# Side chain choices for a minibinder against a CENP-V/GFA domain

An arginine projects from a strand of the target, a CENP-V/GFA domain-containing protein from Pseudomonadota, placing a positive charge in a site that also offers aromatic rings and acidic loops. A 93-residue minibinder meets this surface mainly through helices 4, 5 and 6. All structures and outcomes here are computed, and no experiment backs any statement about binding.

Target sequence: MIAPPDRDARCQCGQLRATVRGEPVRVSVCHCLDCQRRSGSAFAMQARYAADDVGVSGETREWSRPGDEGAGAVFHFCPTCGSTVYYCLIDYPGFVTVPVGAFADPHFPAPMVSVYETRKHAWVSLPADIEHHD

Starting binder: NNYRRITGLSIEEVNEKLRELTYKYLKEEEAKELFDFLKKHGKIAAYVLQSLQSISKSKNAPKANLKYYLNYMYRALKKGGGESAMIKILFHQ

Computed backbone of the complex, before any changes:
């Protein structure tokens, strides 16, 4: 019996779950237009975990963009309700990334880095003391 | 600027560890090319080291995964993506 997970991410209907142990390797915000379109939000916020620290249950469907082999991701979403609960680098299984919103936890750790800020909505404000990149 | 916040290390320490890891797991020519790129892009380098440190702590085949991840980054660099490819690997994922 291993220790219970520290946080639980779920799709909207609850059947697809990613449970995590410990702290994320990194919490980041991305403002690029692909991330805005993919997330359906003004920006994407995601937490990267070592795959060893993530347990997954439930039915998934996968999506990846054609032509993204070098730096792309495979997104796992719930076939029942459509929520993306985790994603991985194409061809590298050692990290699992979870969209922070899937935890539905306003106490989730703050991001340490924000990228593609030239695409950031002007009204979005992030903590000044993190890394900011255009 | 925030190497210590990201890794707990100075820029010199980050570069030293990256040199060790790249040359350990890549062919000499590939290691030189990737390391020279990372040294030139210090903020990216810190996040790369953060990812490598996480892999190093894994219970499941850390050496093979380090080699695999470093080759993955090298291939992305060579496909002409440069800094953009590294940002995708580190943050878009």
């Amino acid at each position: 019996m291993i220790a219970p997970p520290d946080r639980d991410a779920r799709c909207q209907c609850g059947q697809l779950r990613a449970t995590v142990r410990g702290e994320p390797v990194r919490v980041s915000v991305c403002h690029c237009l692909d991330c805005q379109r993919r997330s359906g939000s003004a920006f994407a916020m995601q937490a990267r975990y070592a795959a060893d620290d993530v347990g997954v249950s439930g039915e998934t469907r996968e999506w990846s963009r054609p032509g993204d082999e070098g730096a792309g991701a495979v997104f796992h979403f719930c076939p029942t309700c459509g929520s993306t609960v985790y994603y991985c680098l194409i061809d590298y299984p050692g990290f699992v990334t979870v969209p922070v919103g899937a935890f539905a936890d306003p106490h989730f750790p703050a991001p340490m880095v924000s990228v593609y800020e030239t695409r950031k909505h002007a009204w979005v404000s992030l903590p000044a003391d993190i890394e900011h990149h255009d | 600027n925030n190497y210590r916040r990201i890794t707990g290390l100075s820029i010199e320490e980050v570069n030293e560890k990256l040199r060790e890891l790249t040359y350990k797991y890549l062919k000499e020519e590939e290691a030189k090319e990737l390391f020279d790129f990372l040294k030139k892009h210090g903020k990216i380098a810190a996040y790369v080291l953060q990812s490598l440190q996480s892999i190093s702590k894994s219970k499941n085949a850390p050496k093979a995964n380090l080699k695999y991840y470093l080759n993955y980054m090298y291939r992305a660099l060579k496909k002409g993506g440069g800094e953009s490819a590294m940002i995708k690997i580190l943050f878009h994922q």

Each variant is made from the incumbent, the best design so far, and compared with it. Replacements are always in the binder.

1. Q: What happens with Q50W and H92E together? Q50, in helix 4, hydrogen-bonds to target V25 and R26, while H92, in the tail, rests against target C30, C32 and C35. A: The variant scores far below the incumbent, and no reliable bound arrangement emerges. Added bulk or the new negative charge could be responsible, but their effects cannot be separated.

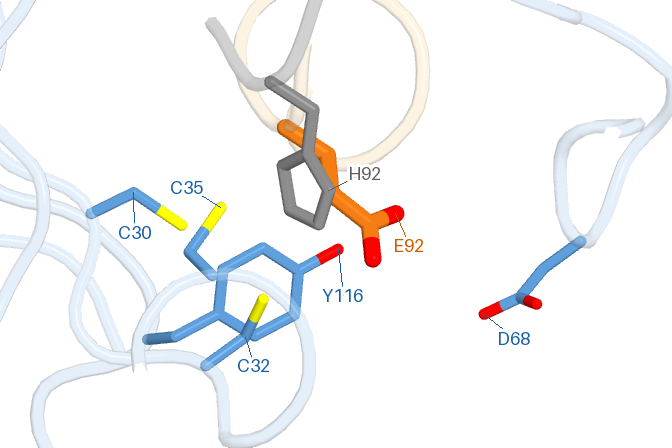
H92E near target C30, C32 and C35, with the old side chain gray, the new one orange and target residues blue. In every panel, a dashed line is a polar contact in that particular model; only those that persist from model to model count as bonds in the text.

2. Q: How does Y72L fare? This helix 5 tyrosine contacts target L89 and hydrogen-bonds to the backbone of target I90. A: It is predicted to impair binding. The binder's placement becomes uncertain, perhaps because leucine has neither the ring's reach nor its hydroxyl.

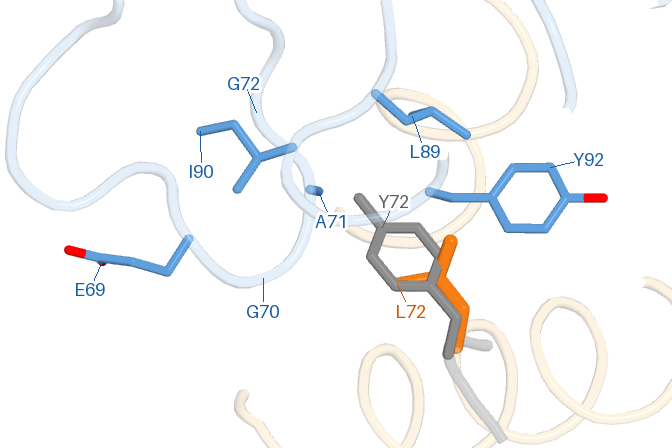
Y72L, overlaid on the earlier design's pose, near target L89, I90 and Y92.

3. Q: What does I89R do in helix 6? The isoleucine touches target A71 and L89, and its backbone hydrogen-bonds to target R48. A: The variant is predicted to bind more weakly. Arginine exchanges those contacts for a salt bridge with target E69, apparently too little compensation for a long, charged side chain here.

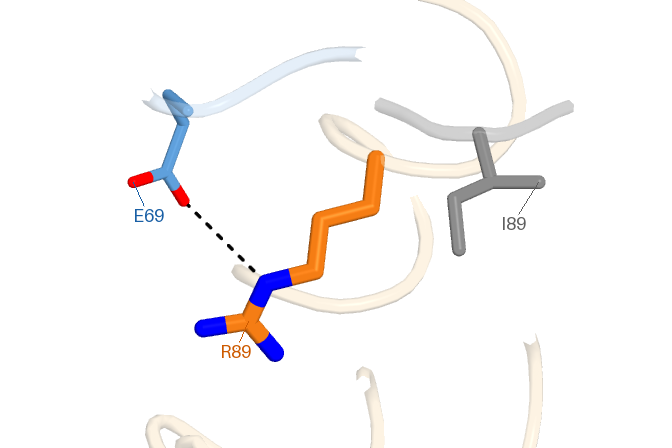
I89R and target E69, with the old binder overlaid on the new pose.

4. Q: What about Y69W, where a helix 5 tyrosine lies against target Y92 and F95? A: This scores below the incumbent. Tryptophan keeps the Y92 contact but loses F95, and the binder shifts, suggesting that the larger ring fits awkwardly.

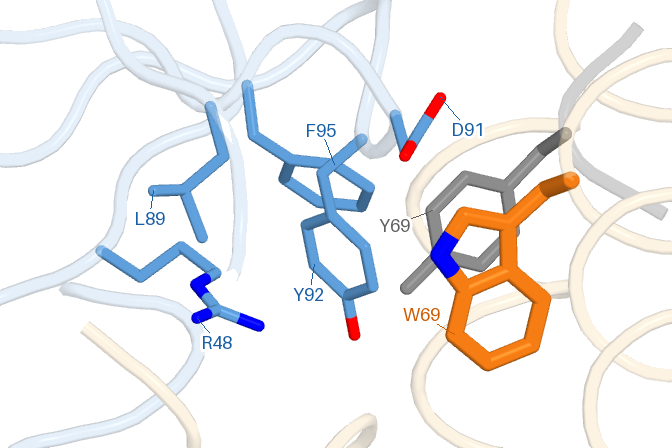
Y69W beside target Y92 and F95.

5. Q: Binder loop residue S58 hydrogen-bonds to target D52. What follows from S58N? A: Predicted binding is essentially unchanged. Asparagine bonds to the same aspartate, so either small polar group seems adequate. The incumbent keeps its serine.

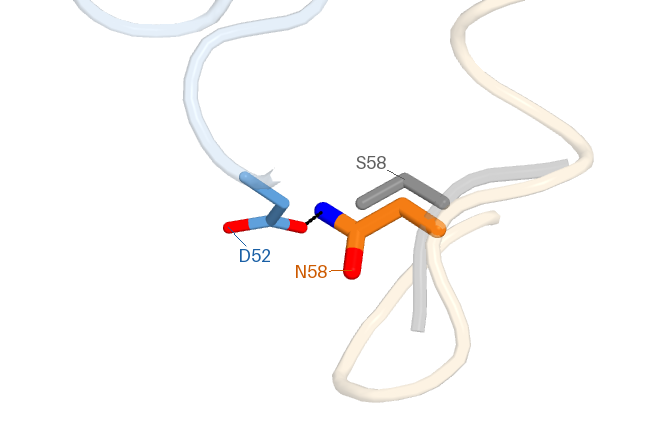
S58N beside target D52.

6. Q: In helix 4, S51 hydrogen-bonds to target R26 and touches target F95. How does S51D compare? A: It is predicted to improve binding and becomes the incumbent. Aspartate retains the F95 contact and forms salt bridges with target R26 and R48, so matching their positive charge is the likely benefit. The binder also shifts, bringing its N65 against target P93 and its M73 against target Y92.

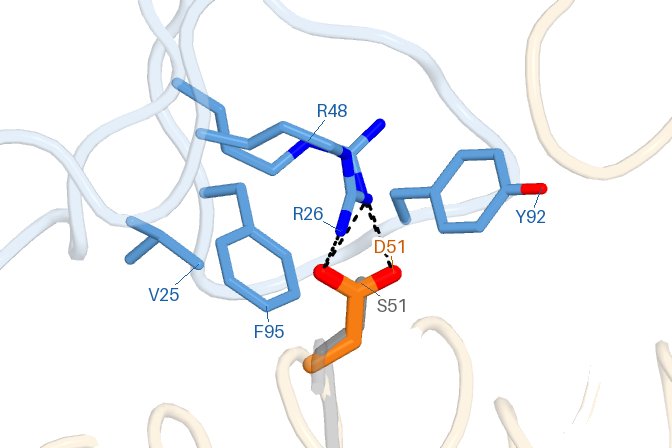
S51D among target R26, R48 and F95.

7. Q: What is the effect of D51W, replacing the aspartate that pairs with target R26 and R48? A: The variant is predicted to bind far more weakly. Tryptophan lies against target Y92 and F95, but the salt bridges disappear. Aromatic contact seems a poor substitute for a compact charge.

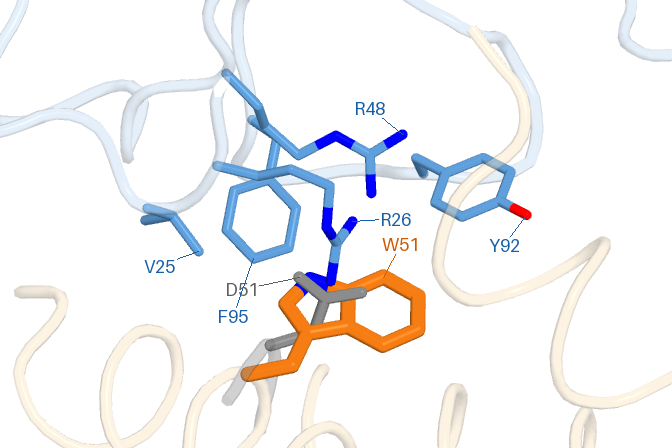
D51W among target R26, R48, Y92 and F95.

8. Q: And D51I, which puts a branched hydrocarbon where aspartate meets those arginines and target F95? A: It scores far below the incumbent. Isoleucine touches target R26 and F95 but offers neither charge nor side chain hydrogen bonds, probably leaving the arginines poorly partnered.

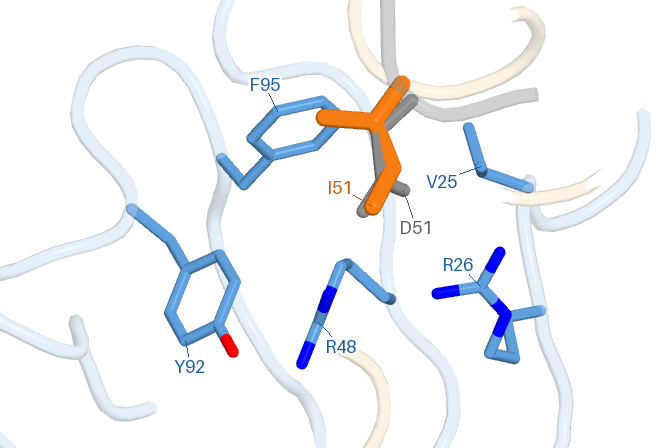
D51I among target R26, R48 and F95.

9. Q: N65, in helix 5, now rests on target P93. What does N65S do? A: The replacement is predicted to impair binding. Serine only grazes the proline, suggesting that it is too short to support this edge of the interface.

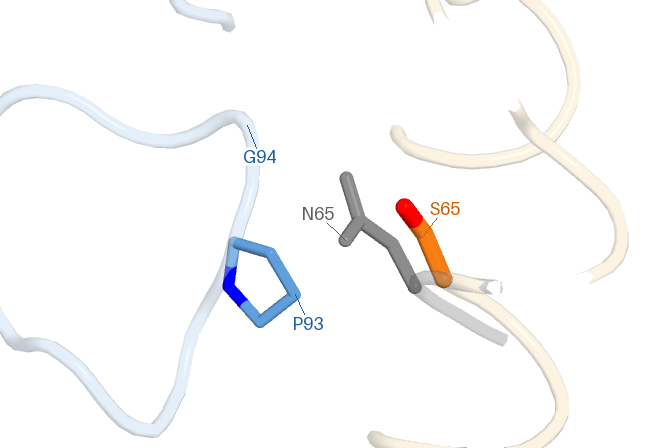
N65S beside target P93 and G94.

10. Q: How does I55F fare, at a helix 4 position touching target F95? A: It scores about level with the incumbent and is not retained. Phenylalanine reaches target Y92 as well as F95, but the binder shifts and its N65 leaves target P93. The gains and losses may cancel.

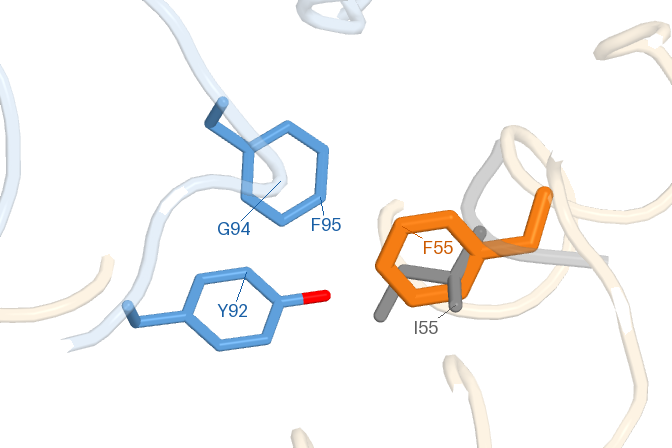
I55F beside target Y92, G94 and F95.

11. Q: What comes of combining Q50Y and Y68K? Q50 hydrogen-bonds to target V25 and R26, while Y68, in helix 5, bonds to target D91 and touches P93. A: Predicted binding hardly changes, and the incumbent stays. The new tyrosine rests on V25 without glutamine's hydrogen bonds, while lysine keeps the P93 contact and bonds to the backbone of target I90. Both replacements may be tolerated, or one may offset the other.

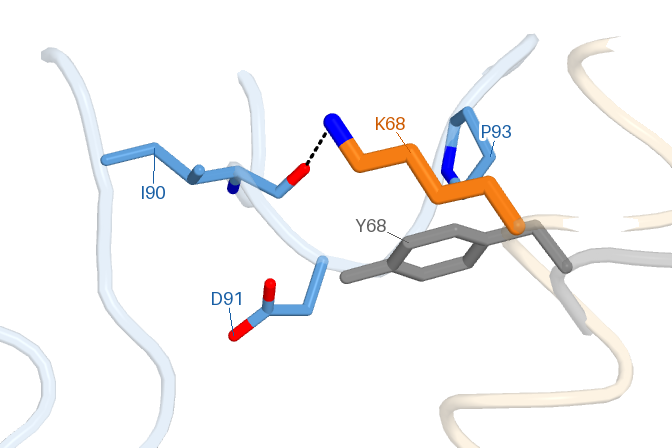
Y68K near target I90, D91 and P93.

12. Q: D51E lengthens the acid that contacts target R26, R48 and F95 by one carbon. What is the result? A: The variant scores far below the incumbent. Glutamate keeps the salt bridges and touches target R26, Y92 and F95, so the contacts do not explain the drop. The longer chain might have to adopt a strained shape.

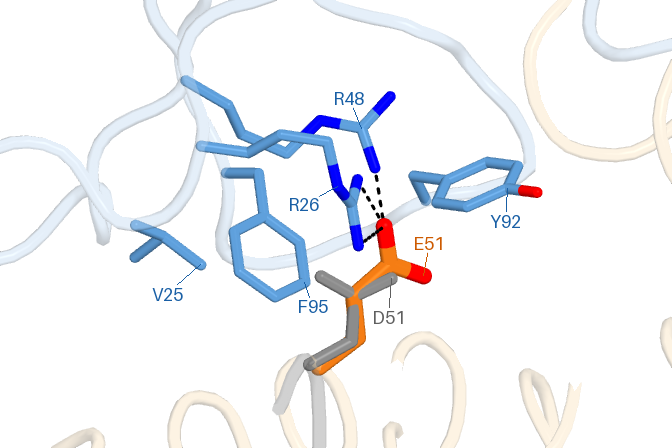
D51E among target R26, R48, Y92 and F95.

13. Q: S54, in helix 4, sits against target V25 and F95. What happens with S54V? A: The variant is predicted to bind more tightly and takes over as incumbent. Valine contacts target A50 and F95. Its methyl groups probably suit this nonpolar patch better than a hydroxyl does, even though binder S58 loses its hydrogen bond to target D52.

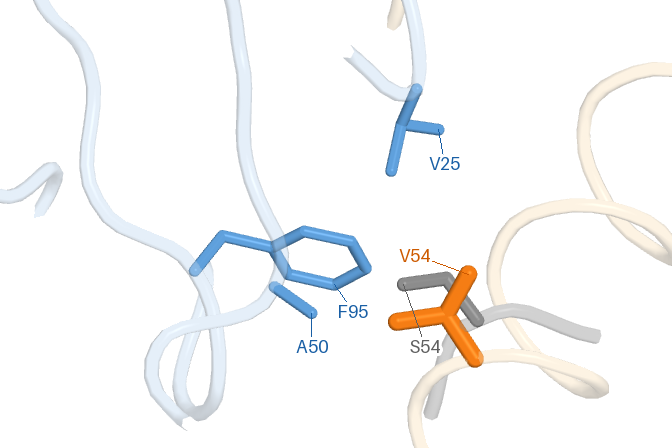
S54V among target V25, A50 and F95.

14. Q: Binder Y69 and I89 both now lean on target Y92. How do Y69F and I89A fare together? A: The pair scores above the incumbent, and both are carried forward. Phenylalanine stays against Y92, while alanine scarcely reaches it. The backbone of binder L90 gains a hydrogen bond to Y92, and binder R75 forms a salt bridge with target D91. Trimming the side chains may let their neighbors settle, though this variant alone cannot assign the credit.

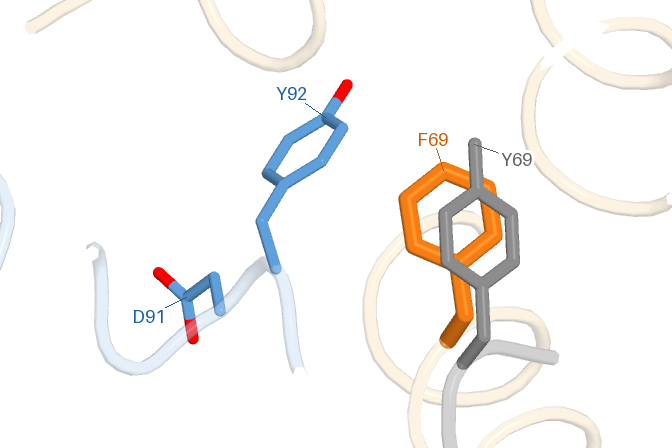
Y69F beside target D91 and Y92.

15. Q: What does F69Y do, returning a hydroxyl to the ring against target Y92 while binder A89 remains? A: It scores about the same, so the incumbent keeps F69. Tyrosine only brushes target D91 and Y92, and the salt bridge from binder R75 disappears as new backbone hydrogen bonds reach Y92. The hydroxyl seems to matter little, which points to I89A as the likelier source of the preceding gain.

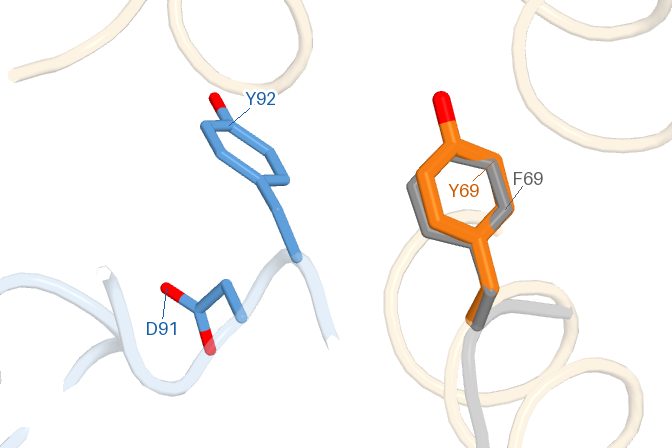
F69Y beside target D91 and Y92.

16. Q: What about I55Q, placing an amide where isoleucine meets target F95? A: This is predicted to bind more weakly. Glutamine still touches F95 and adds a hydrogen bond to the backbone of target P93, while binder L90 loses its backbone bond to target R48. Since phenylalanine is tolerated here, the position probably prefers a nonpolar side chain.

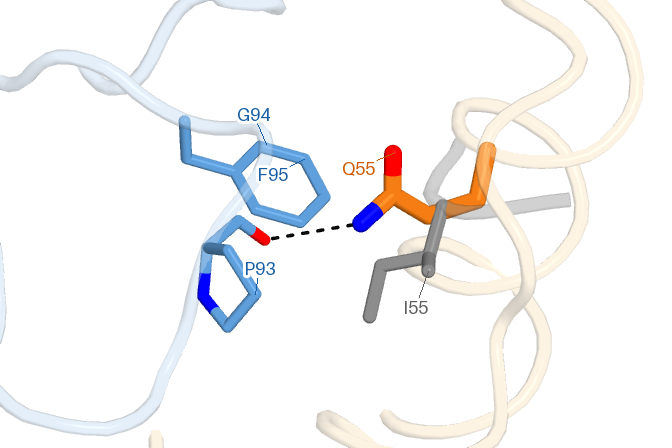
I55Q beside target P93, G94 and F95.

The best design overall is variant 14, which carries S51D, S54V, Y69F and I89A. It scores far above the starting binder, and its interface is predicted with confidence.

Final binder: NNYRRITGLSIEEVNEKLRELTYKYLKEEEAKELFDFLKKHGKIAAYVLQDLQVISKSKNAPKANLKYFLNYMYRALKKGGGESAMIKALFHQ

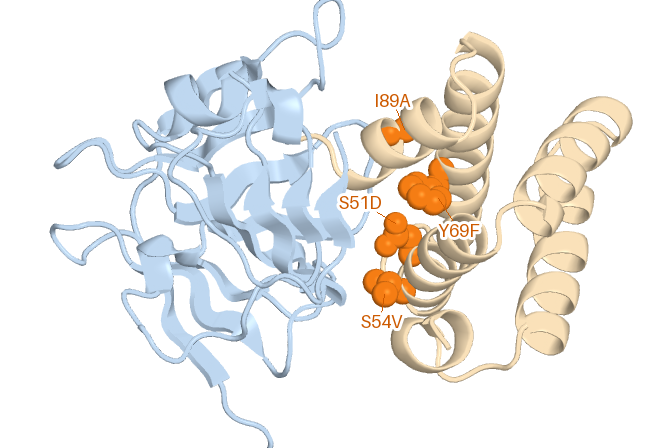
The final complex, with the target pale blue, the binder pale orange and side chains that differ from the start as orange spheres.

What does this target want from a binder? The predictions favor, most sharply, an aspartate at binder position 51, facing target R26 and R48. Length appears to matter along with charge, since glutamate, like isoleucine and tryptophan, scores far below it. Nearby on helix 4, they favor nonpolar side chains against target F95: valine at 54, and isoleucine or phenylalanine over glutamine at 55.

Along helix 5, which follows the target loop from I90 to P93, the predictions favor asparagine over serine at 65, phenylalanine or tyrosine over tryptophan at 69, and tyrosine over leucine at 72. At binder position 89 they point toward a small alanine and away from arginine, while position 58 accepts serine or asparagine. They also argue against combining tryptophan at 50 with glutamate at 92, and against adding a hydrogen bond or salt bridge at the expense of a side chain's fit.